# Tuning a minibinder against a bacterial Rpn family protein

The target is an Rpn family recombination-promoting nuclease, or putative transposase, from Paenibacillus dendritiformis. The sequence used here may be a single domain of it.

Target sequence: MDFSARDKAYSLTRTAFKRKEDDLVYRVKLLFYLLLEVQSKVDFLMPYRLLLYQVEIWCYLMKDQEKTKGKPKTFRLPPIVPIVLYNGKRRWTVSRQFRQLLANETMFGSELLNFEYVLIDVA

The binder is an 85-residue miniprotein that starts as: DIVVFRKDDDDGDSYILILAFSAEDSDEEVAEKVEKFLKRVRKELKEQNKDDDEEDEEEEEELVEELEERILEIVNRPKRIWRKQ

The two are predicted to dock like this:
């Protein structure tokens, strides 16, 4: 397990939320986040990357909640809406459904993780 | 309000922008957040396509216009659900 890679990912998430801690985390009643990825090339692992970023955001929020001691008894994760803005010339061929990235996904039912991301592609 | 990540490599093919919305945001605050967000999106599109011509600029604006419509649709969903609760 590469400790350095984990530290970089965690650092990016912390940097992202440090500037607006009061606006993003506790003092504002948060409804949701938009997660926008701007792409100029087709990325076949995009659904995986969107999941990774969502988890990273949630991890930051859970860690910050522990520090404040004001945890609500019924804490809920804020929803995150993943959006891909594709500005490339080639056709976007990646499924909008995460589960299609999983090997043999048709052998299983609702126990598999799935989400659909929003794709904006004018071509 | 807007957080931007870039990939570690220097090709600049991908950017991540994160925007948060609150139940306490007024309609004016939402509009201001969306306007600032779209301005940043335009900047990131320009950086990906540094040698844009007029046709590329039209395509970029179409993307931003569609993005704006989709964002406003998404942003207004929780207000309707919130009222029913």
């Amino acid at each position: 397990m590469d400790f350095s890679a984990r530290d970089k990912a965690y650092s990016l998430t912390r940097t992202a939320f440090k500037r607006k801690e009061d606006d993003l985390v506790y003092r504002v009643k948060l409804l949701f986040y938009l997660l926008l990825e701007v792409q100029s090339k087709v990325d076949f692992l995009m659904p995986y990357r969107l999941l990774l970023y969502q988890v990273e955001i949630w991890c930051y929020l859970m860690k910050d909640q522990e520090k404040t001691k004001g945890k609500p008894k019924t804490f809920r994760l804020p929803p995150i809406v993943p959006i891909v803005l594709y500005n490339g010339k080639r056709r976007w061929t990646v499924s909008r459904q995460f589960r299609q990235l999983l090997a043999n996904e048709t052998m299983f039912g609702s126990e598999l993780l799935n989400f659909e991301y929003v794709l904006i592609d004018v071509a | 309000d807007i957080v931007v990540f870039r990939k570690d490599d220097d090709d600049g093919d991908s950017y991540i922008l994160i925007l948060a919305f609150s139940a306490e945001d007024s309609d004016e605050e939402v509009a201001e957040k969306v306007e600032k967000f779209l301005k940043r999106v335009r900047k990131e599109l320009k950086e990906q396509n540094k040698d844009d011509d007029e046709e590329d600029e039209e395509e970029e604006e179409e993307l931003v216009e569609e993005l704006e419509e989709r964002i406003l649709e998404i942003v207004n969903r929780p207000k309707r659900i919130w009222r029913k609760q």

The site centres on a largely hydrophobic target strand running from Leu31 to Gln39, together with nearby strands, loops and a helix. The binder's second strand pairs with it through backbone hydrogen bonds, while the binder's second helix lies across target side chains such as Phe32, Leu85 and Ile120.

All structures and outcomes here are computed rather than measured, so real binding may differ. Each step makes a substitution in the template, meaning the best design so far.

## Step 1: Position 19

Binder Leu19, in the second strand, hydrogen-bonds backbone to backbone with target Leu34. Can we put alanine in place of Leu19 without losing binding?

Yes, binding is predicted to improve, and Ala19 joins the template. The backbone bond survives, and binder Val75 now reaches target Leu34, though these contacts do not clearly explain the gain.

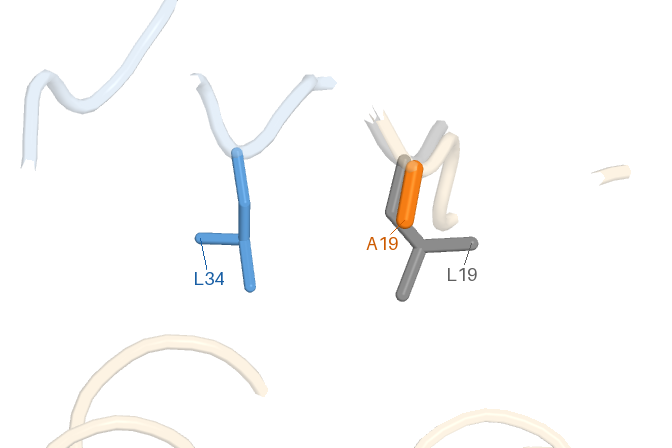
Alanine (orange) in place of Leu19 (gray), with target Leu34 in blue. The close-ups each come from a single predicted structure, whose polar contacts are dashed; a bond that most other predictions lack is treated as absent in the text.

## Step 2: Position 16

On the same strand, Ile16 rests against target Glu37 and Tyr53. Is arginine in place of Ile16 a gain or a loss?

Neither, by the prediction, so the template stands. Arg16 touches target Leu35 and Tyr53 and forms salt bridges with Glu37 and Glu56. The cost of pulling these charges away from water may cancel their attraction.

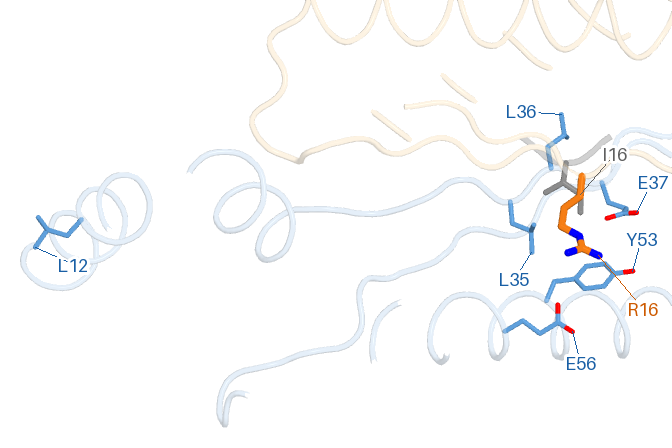
Arginine in place of Ile16, with target residues including Leu35, Glu37, Tyr53 and Glu56.

## Step 3: Position 20

Ala20, also in the second strand, touches target Tyr33. Would a colleague be right to expect poorer binding with proline in place of Ala20?

No, modelled binding is comparable, and alanine stays. Pro20 keeps that contact and adds target Lys20. Proline cannot donate a backbone hydrogen bond, but this position makes none to the target, which may explain the tolerance.

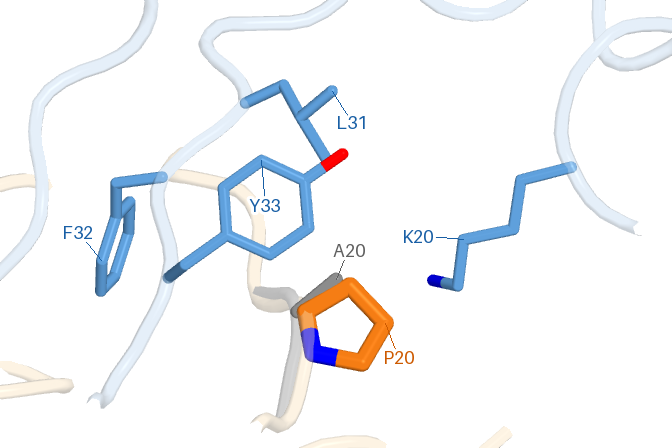
Proline in place of Ala20, with target Lys20, Leu31, Phe32 and Tyr33.

## Step 4: Position 24

Glu24, in the loop after the second strand, leans on target Leu30. Is it safe to order glutamine in place of Glu24?

Yes, binding is expected to hold steady, and the template is unchanged. Gln24 leaves Leu30 and only grazes target Lys29, suggesting that neither the charge nor the old contact matters much.

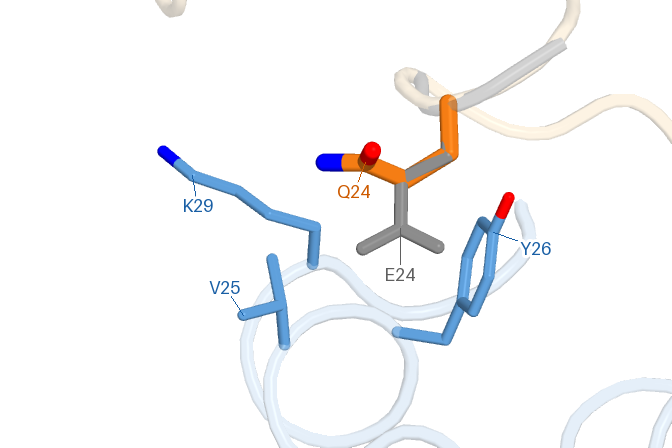
Glutamine in place of Glu24, the old binder overlaid on the new pose, with target Val25, Tyr26 and Lys29.

## Step 5: Position 71

Ile71, in the second helix, sits against target Leu34. Does phenylalanine in place of Ile71 help or hurt?

The prediction is a large loss, so isoleucine stays. Phe71 meets target Ile83 instead of Leu34, and binder Val75 also loses Leu34. The ring is probably too bulky for the space between helix and sheet.

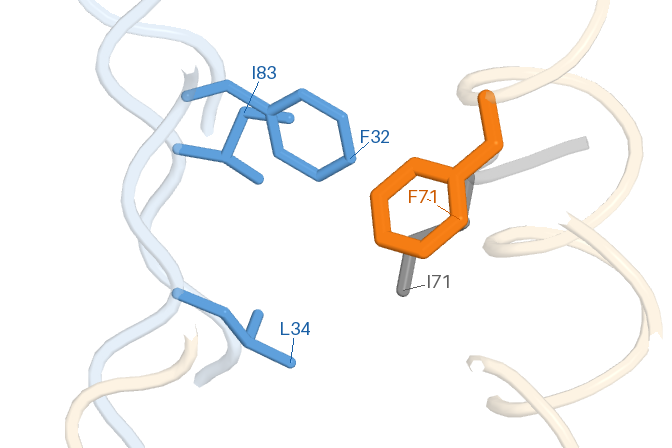
Phenylalanine in place of Ile71, with target Phe32, Leu34 and Ile83.

## Step 6: Position 8

Asp8 lies in a binder loop and has no lasting contact with the target. Is it true that asparagine in place of Asp8 weakens binding?

No, computed binding is about the same, and the template keeps aspartate. Asn8 also finds no partner, so the charge probably matters little to the interface.

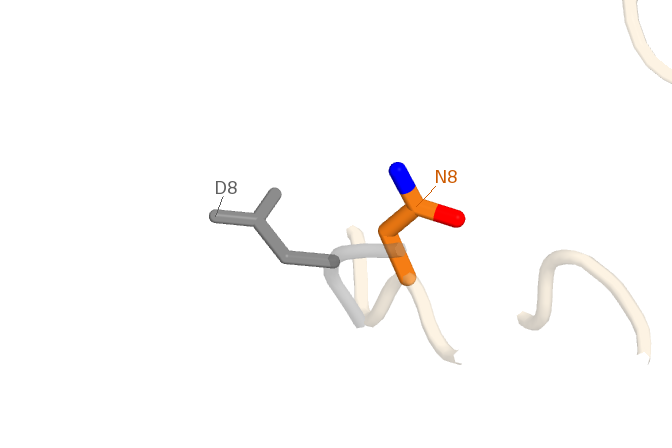
Asparagine in place of Asp8, the old binder overlaid on the new pose, with no target residue close enough to show.

## Step 7: Position 75

Val75, in the second helix, nestles against target Phe32 and Leu34. Can we use leucine in place of Val75 without giving up binding?

No, predicted binding drops, and valine remains. Leu75 touches only Phe32, the binder shifts, and its Pro78 comes off that ring. The longer side chain may push the helix out of position.

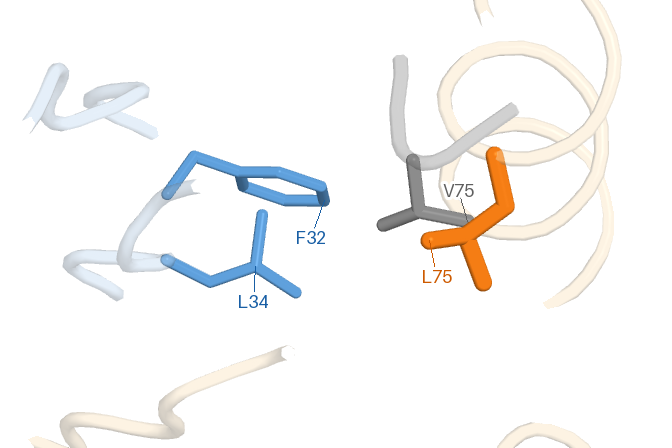
Leucine in place of Val75, with target Phe32 and Leu34.

## Step 8: Position 23

Ala23, in the loop after the second strand, touches target Leu30 and shares a backbone hydrogen bond with it. Is leucine in place of Ala23 a gain or a loss?

It is a predicted gain, and Leu23 enters the template. It keeps those interactions and also reaches target Phe32, probably burying more hydrophobic surface at the end of the paired strands.

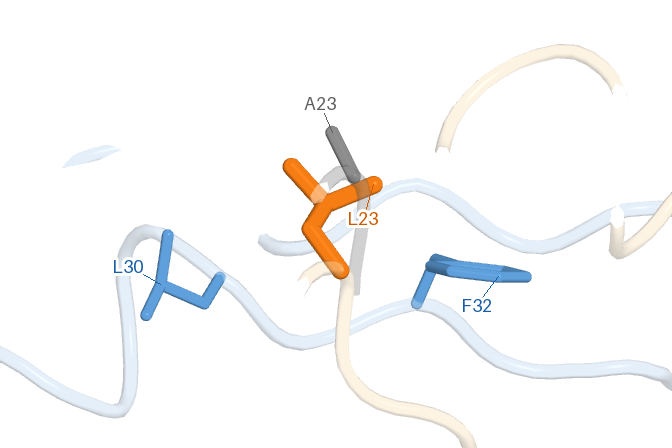
Leucine in place of Ala23, with target Leu30 and Phe32.

## Step 9: Position 13

Asp13, in the loop before the second strand, only brushes target Val38 and Ser40. Should we expect poorer binding with lysine in place of Asp13?

No, modelled binding is similar, so the template stands. Lys13 skims the same residues, apparently too lightly for the reversed charge to count.

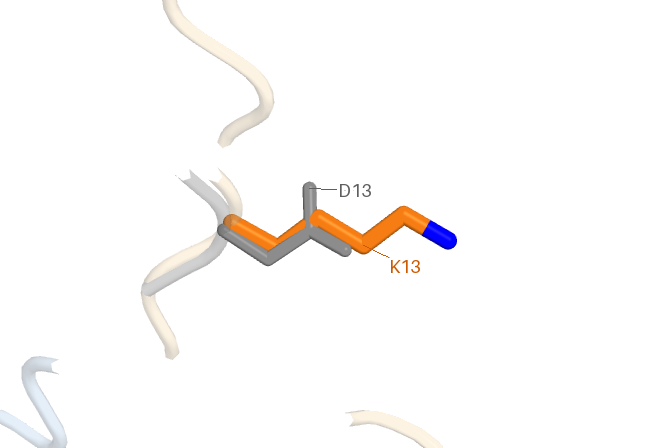
Lysine in place of Asp13, with no target residue close enough to show.

## Step 10: Position 4

Val4, in the first strand, has no persistent contact with the target. Can we order alanine in place of Val4 without worry?

Yes, binding is predicted to hold, though with no gain the template keeps valine. Ala4 does not engage the target either, so trimming here probably removes nothing the interface needs.

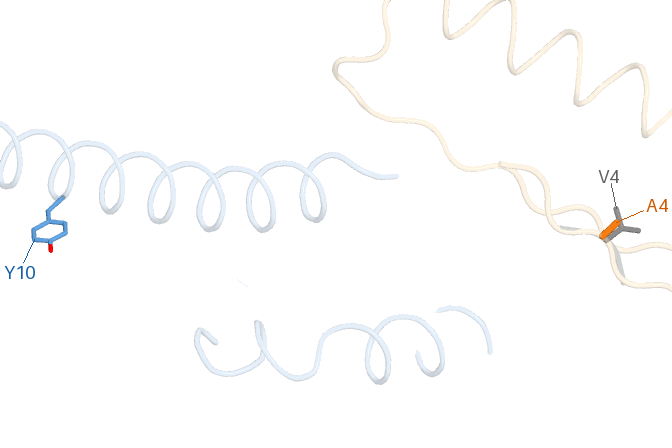
Alanine in place of Val4, with target Tyr10.

## Step 11: Position 74

Ile74, in the second helix, presses on target Val81. Which way does binding move with methionine in place of Ile74?

It falls sharply in the prediction, and isoleucine stays. Met74 reaches target Leu34 as well as Val81, and binder Glu59 gains a salt bridge with target Lys89. However, binder Leu23 loses Phe32 and Glu24 loses Leu30, so fitting the longer chain may disturb packing elsewhere.

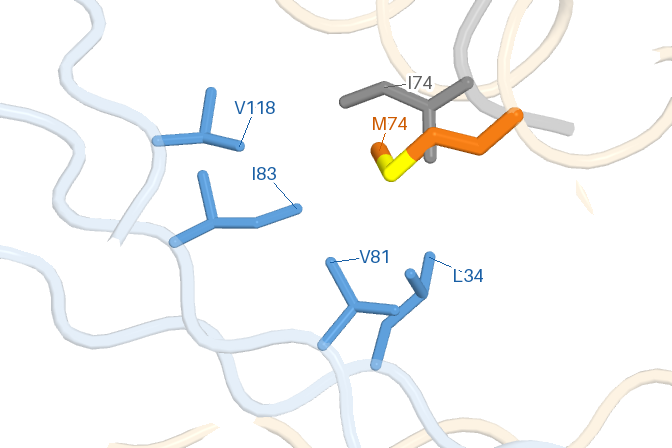
Methionine in place of Ile74, with target Leu34, Val81, Ile83 and Val118.

## Step 12: Position 40

Arg40, in the first helix, has no stable partner on the target. Is a colleague right to suspect that asparagine in place of Arg40 costs binding?

No, the two are computed to bind comparably, and arginine remains. Asn40 likewise makes no lasting contact, which probably explains the indifference.

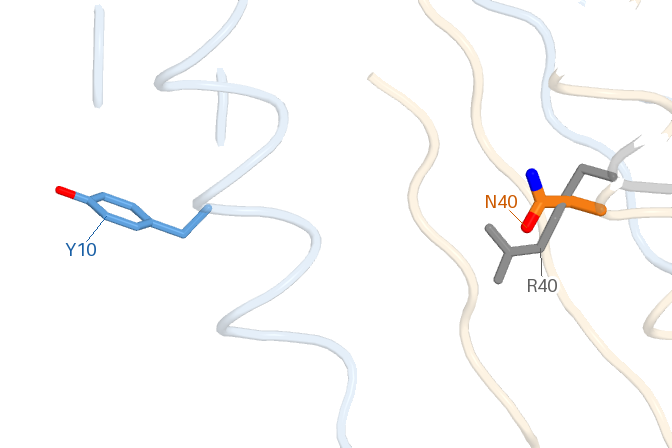
Asparagine in place of Arg40, with target Tyr10.

## Step 13: Position 6

Arg6, in the first strand, does not consistently touch the target. Can we put methionine in place of Arg6 and keep binding?

Yes, predicted binding holds level, and the template is unchanged. Met6 grazes target Ala5 and Lys8, probably burying too little surface to help.

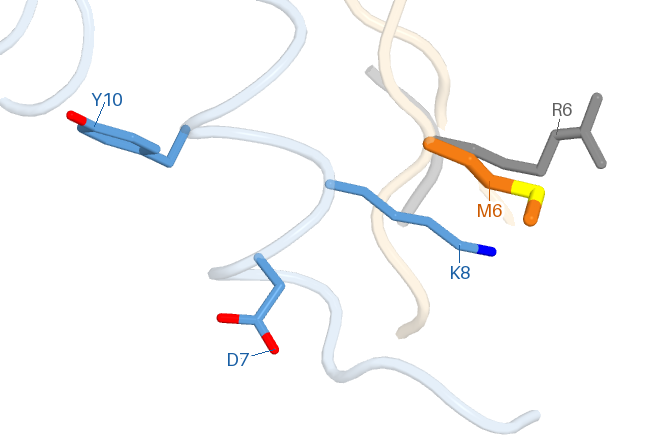
Methionine in place of Arg6, with target Asp7, Lys8 and Tyr10.

## Step 14: Position 19

Ala19 pairs through its backbone with target Leu34. Is leucine in place of Ala19, restoring the starting residue, a gain or a loss?

The prediction is a wash, so alanine stays. The backbone bond persists, while binder Pro78 loses target Phe32. Alanine's earlier advantage does not show now that Leu23 is present. It may depend on context, but the contacts do not say why.

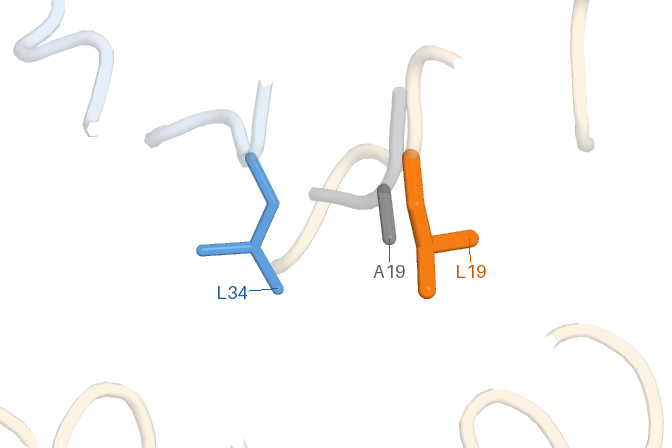
Leucine in place of Ala19, with target Leu34.

## Step 15: Position 22

Ser22 ends the second strand, lightly touching target Leu30, Leu31 and Phe32. Is it true that the variant with leucine in place of Ser22 binds more poorly?

Yes, according to the prediction, and serine is kept. Leu22 merely brushes target Lys29, Leu30 and Leu31, while binder Leu23 loses Phe32 and Glu24 loses Leu30. The added bulk seems to displace the neighbouring loop.

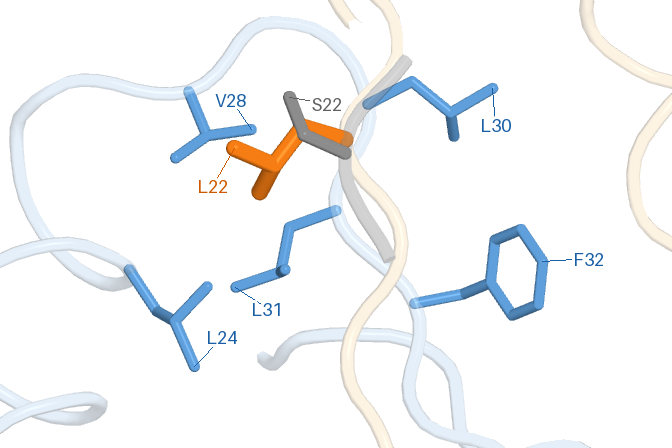
Leucine in place of Ser22, with target residues including Leu30, Leu31 and Phe32.

## Step 16: Position 21

Phe21, in the second strand, lies against target Phe32 and Leu34 and bonds to the backbone of Phe32. Can we order glutamine in place of Phe21 without losing binding?

No, binding is expected to drop steeply, so phenylalanine stays. Gln21 keeps its interactions with Phe32 but loses Leu34, and the binder shifts on the target. A polar amide is probably a poor substitute for a ring in this hydrophobic patch.

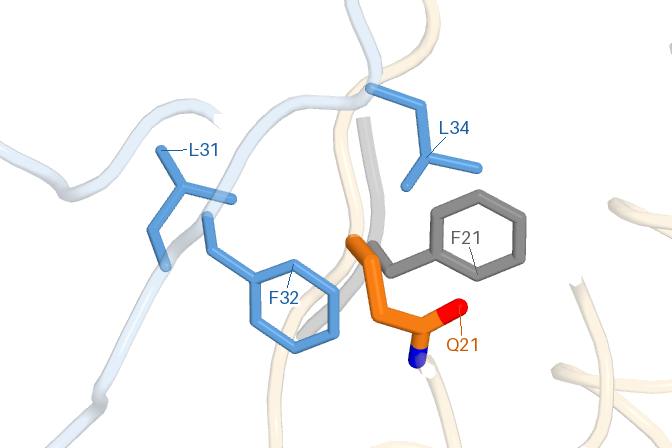
Glutamine in place of Phe21, with target Leu31, Phe32 and Leu34.

## Step 17: Position 74

Back in the second helix, Ile74 contacts target Val81. Does leucine in place of Ile74 help or hurt?

It hurts modelled binding, and isoleucine remains. Leu74 still touches Val81, so the contacts do not explain the loss. Since methionine also fares badly, the position may favor isoleucine's shape, which branches close to the backbone.

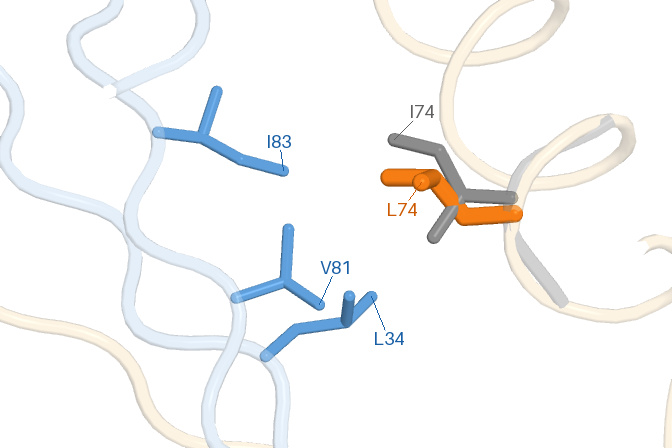
Leucine in place of Ile74, the old binder overlaid on the new pose, with target Leu34, Val81 and Ile83.

## Step 18: Position 63

Leu63, in the second helix, sits among target Leu85, Asn87, Ile120 and Val122. Would a colleague be right that tyrosine in place of Leu63 weakens binding?

No, predicted binding is comparable, and leucine stays. Tyr63 gives up target Ile120 but adds Tyr86 and Asp121, hydrogen-bonding to the backbone of Tyr86. This spot seems roomy enough for a ring, with gains and losses balancing.

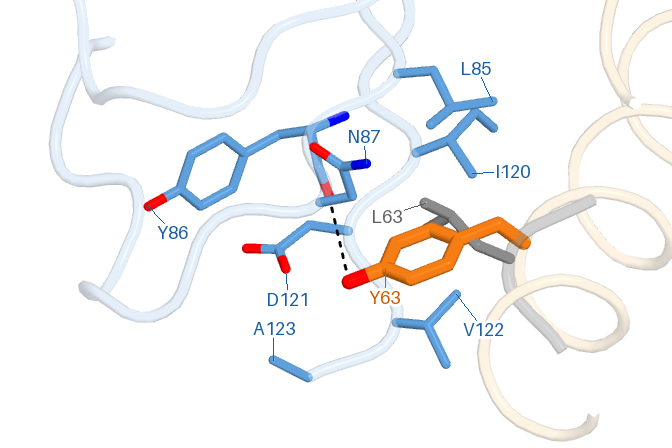
Tyrosine in place of Leu63, with target residues including Leu85, Tyr86, Asn87, Asp121 and Val122.

## Step 19: Position 24

The binder's loop residue Glu24 rests on target Leu30. Is it safe to use tryptophan in place of Glu24?

No, computed binding declines, so glutamate stays. Trp24 still touches Leu30, but binder Trp82 loses that residue and Leu23 loses target Phe32. Because glutamine is tolerated here, bulk is a likelier cause than the missing charge.

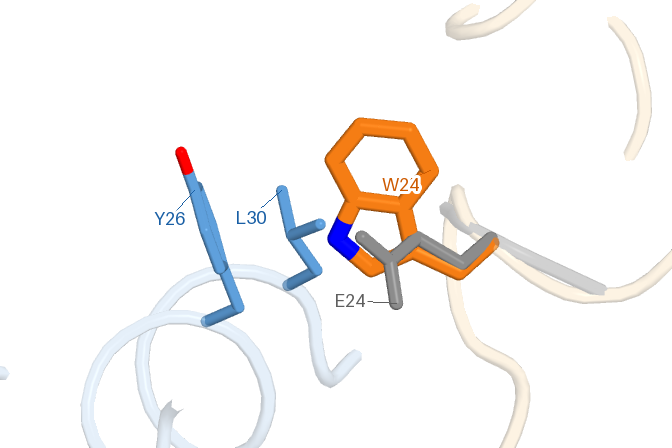
Tryptophan in place of Glu24, the old binder overlaid on the new pose, with target Tyr26 and Leu30.

## What this target wants from a binder

The best design carries alanine in place of Leu19 and leucine in place of Ala23. It is predicted to bind far better than the start, with a confidently modelled interface.

Its sequence is: DIVVFRKDDDDGDSYILIAAFSLEDSDEEVAEKVEKFLKRVRKELKEQNKDDDEEDEEEEEELVEELEERILEIVNRPKRIWRKQ

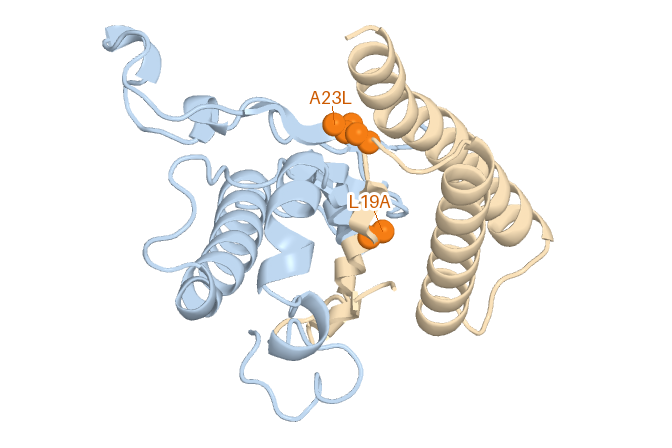
The whole final complex, with the target pale blue, the binder pale orange, and the Ala19 and Leu23 side chains as orange spheres.

The predictions favor backbone pairing from binder positions 15, 17, 19, 21 and 23 to the target stretch from Val38 back to Leu30, with closely fitted hydrophobic side chains around target Phe32 and Leu34. Position 21 does much better with phenylalanine than with polar glutamine, and position 23 benefits from a leucine that reaches Phe32. Alanine suffices at position 19.

On the binder's second helix, the predictions favor the beta-branched Ile71, Ile74 and Val75 over the larger or differently shaped hydrophobic residues tried, whereas position 63 accepts leucine or tyrosine. Bulky residues at positions 22 and 24 are best avoided, as they appear to draw Leu23 off target Phe32. Adding salt bridges at position 16 or changing peripheral charges brings no predicted benefit.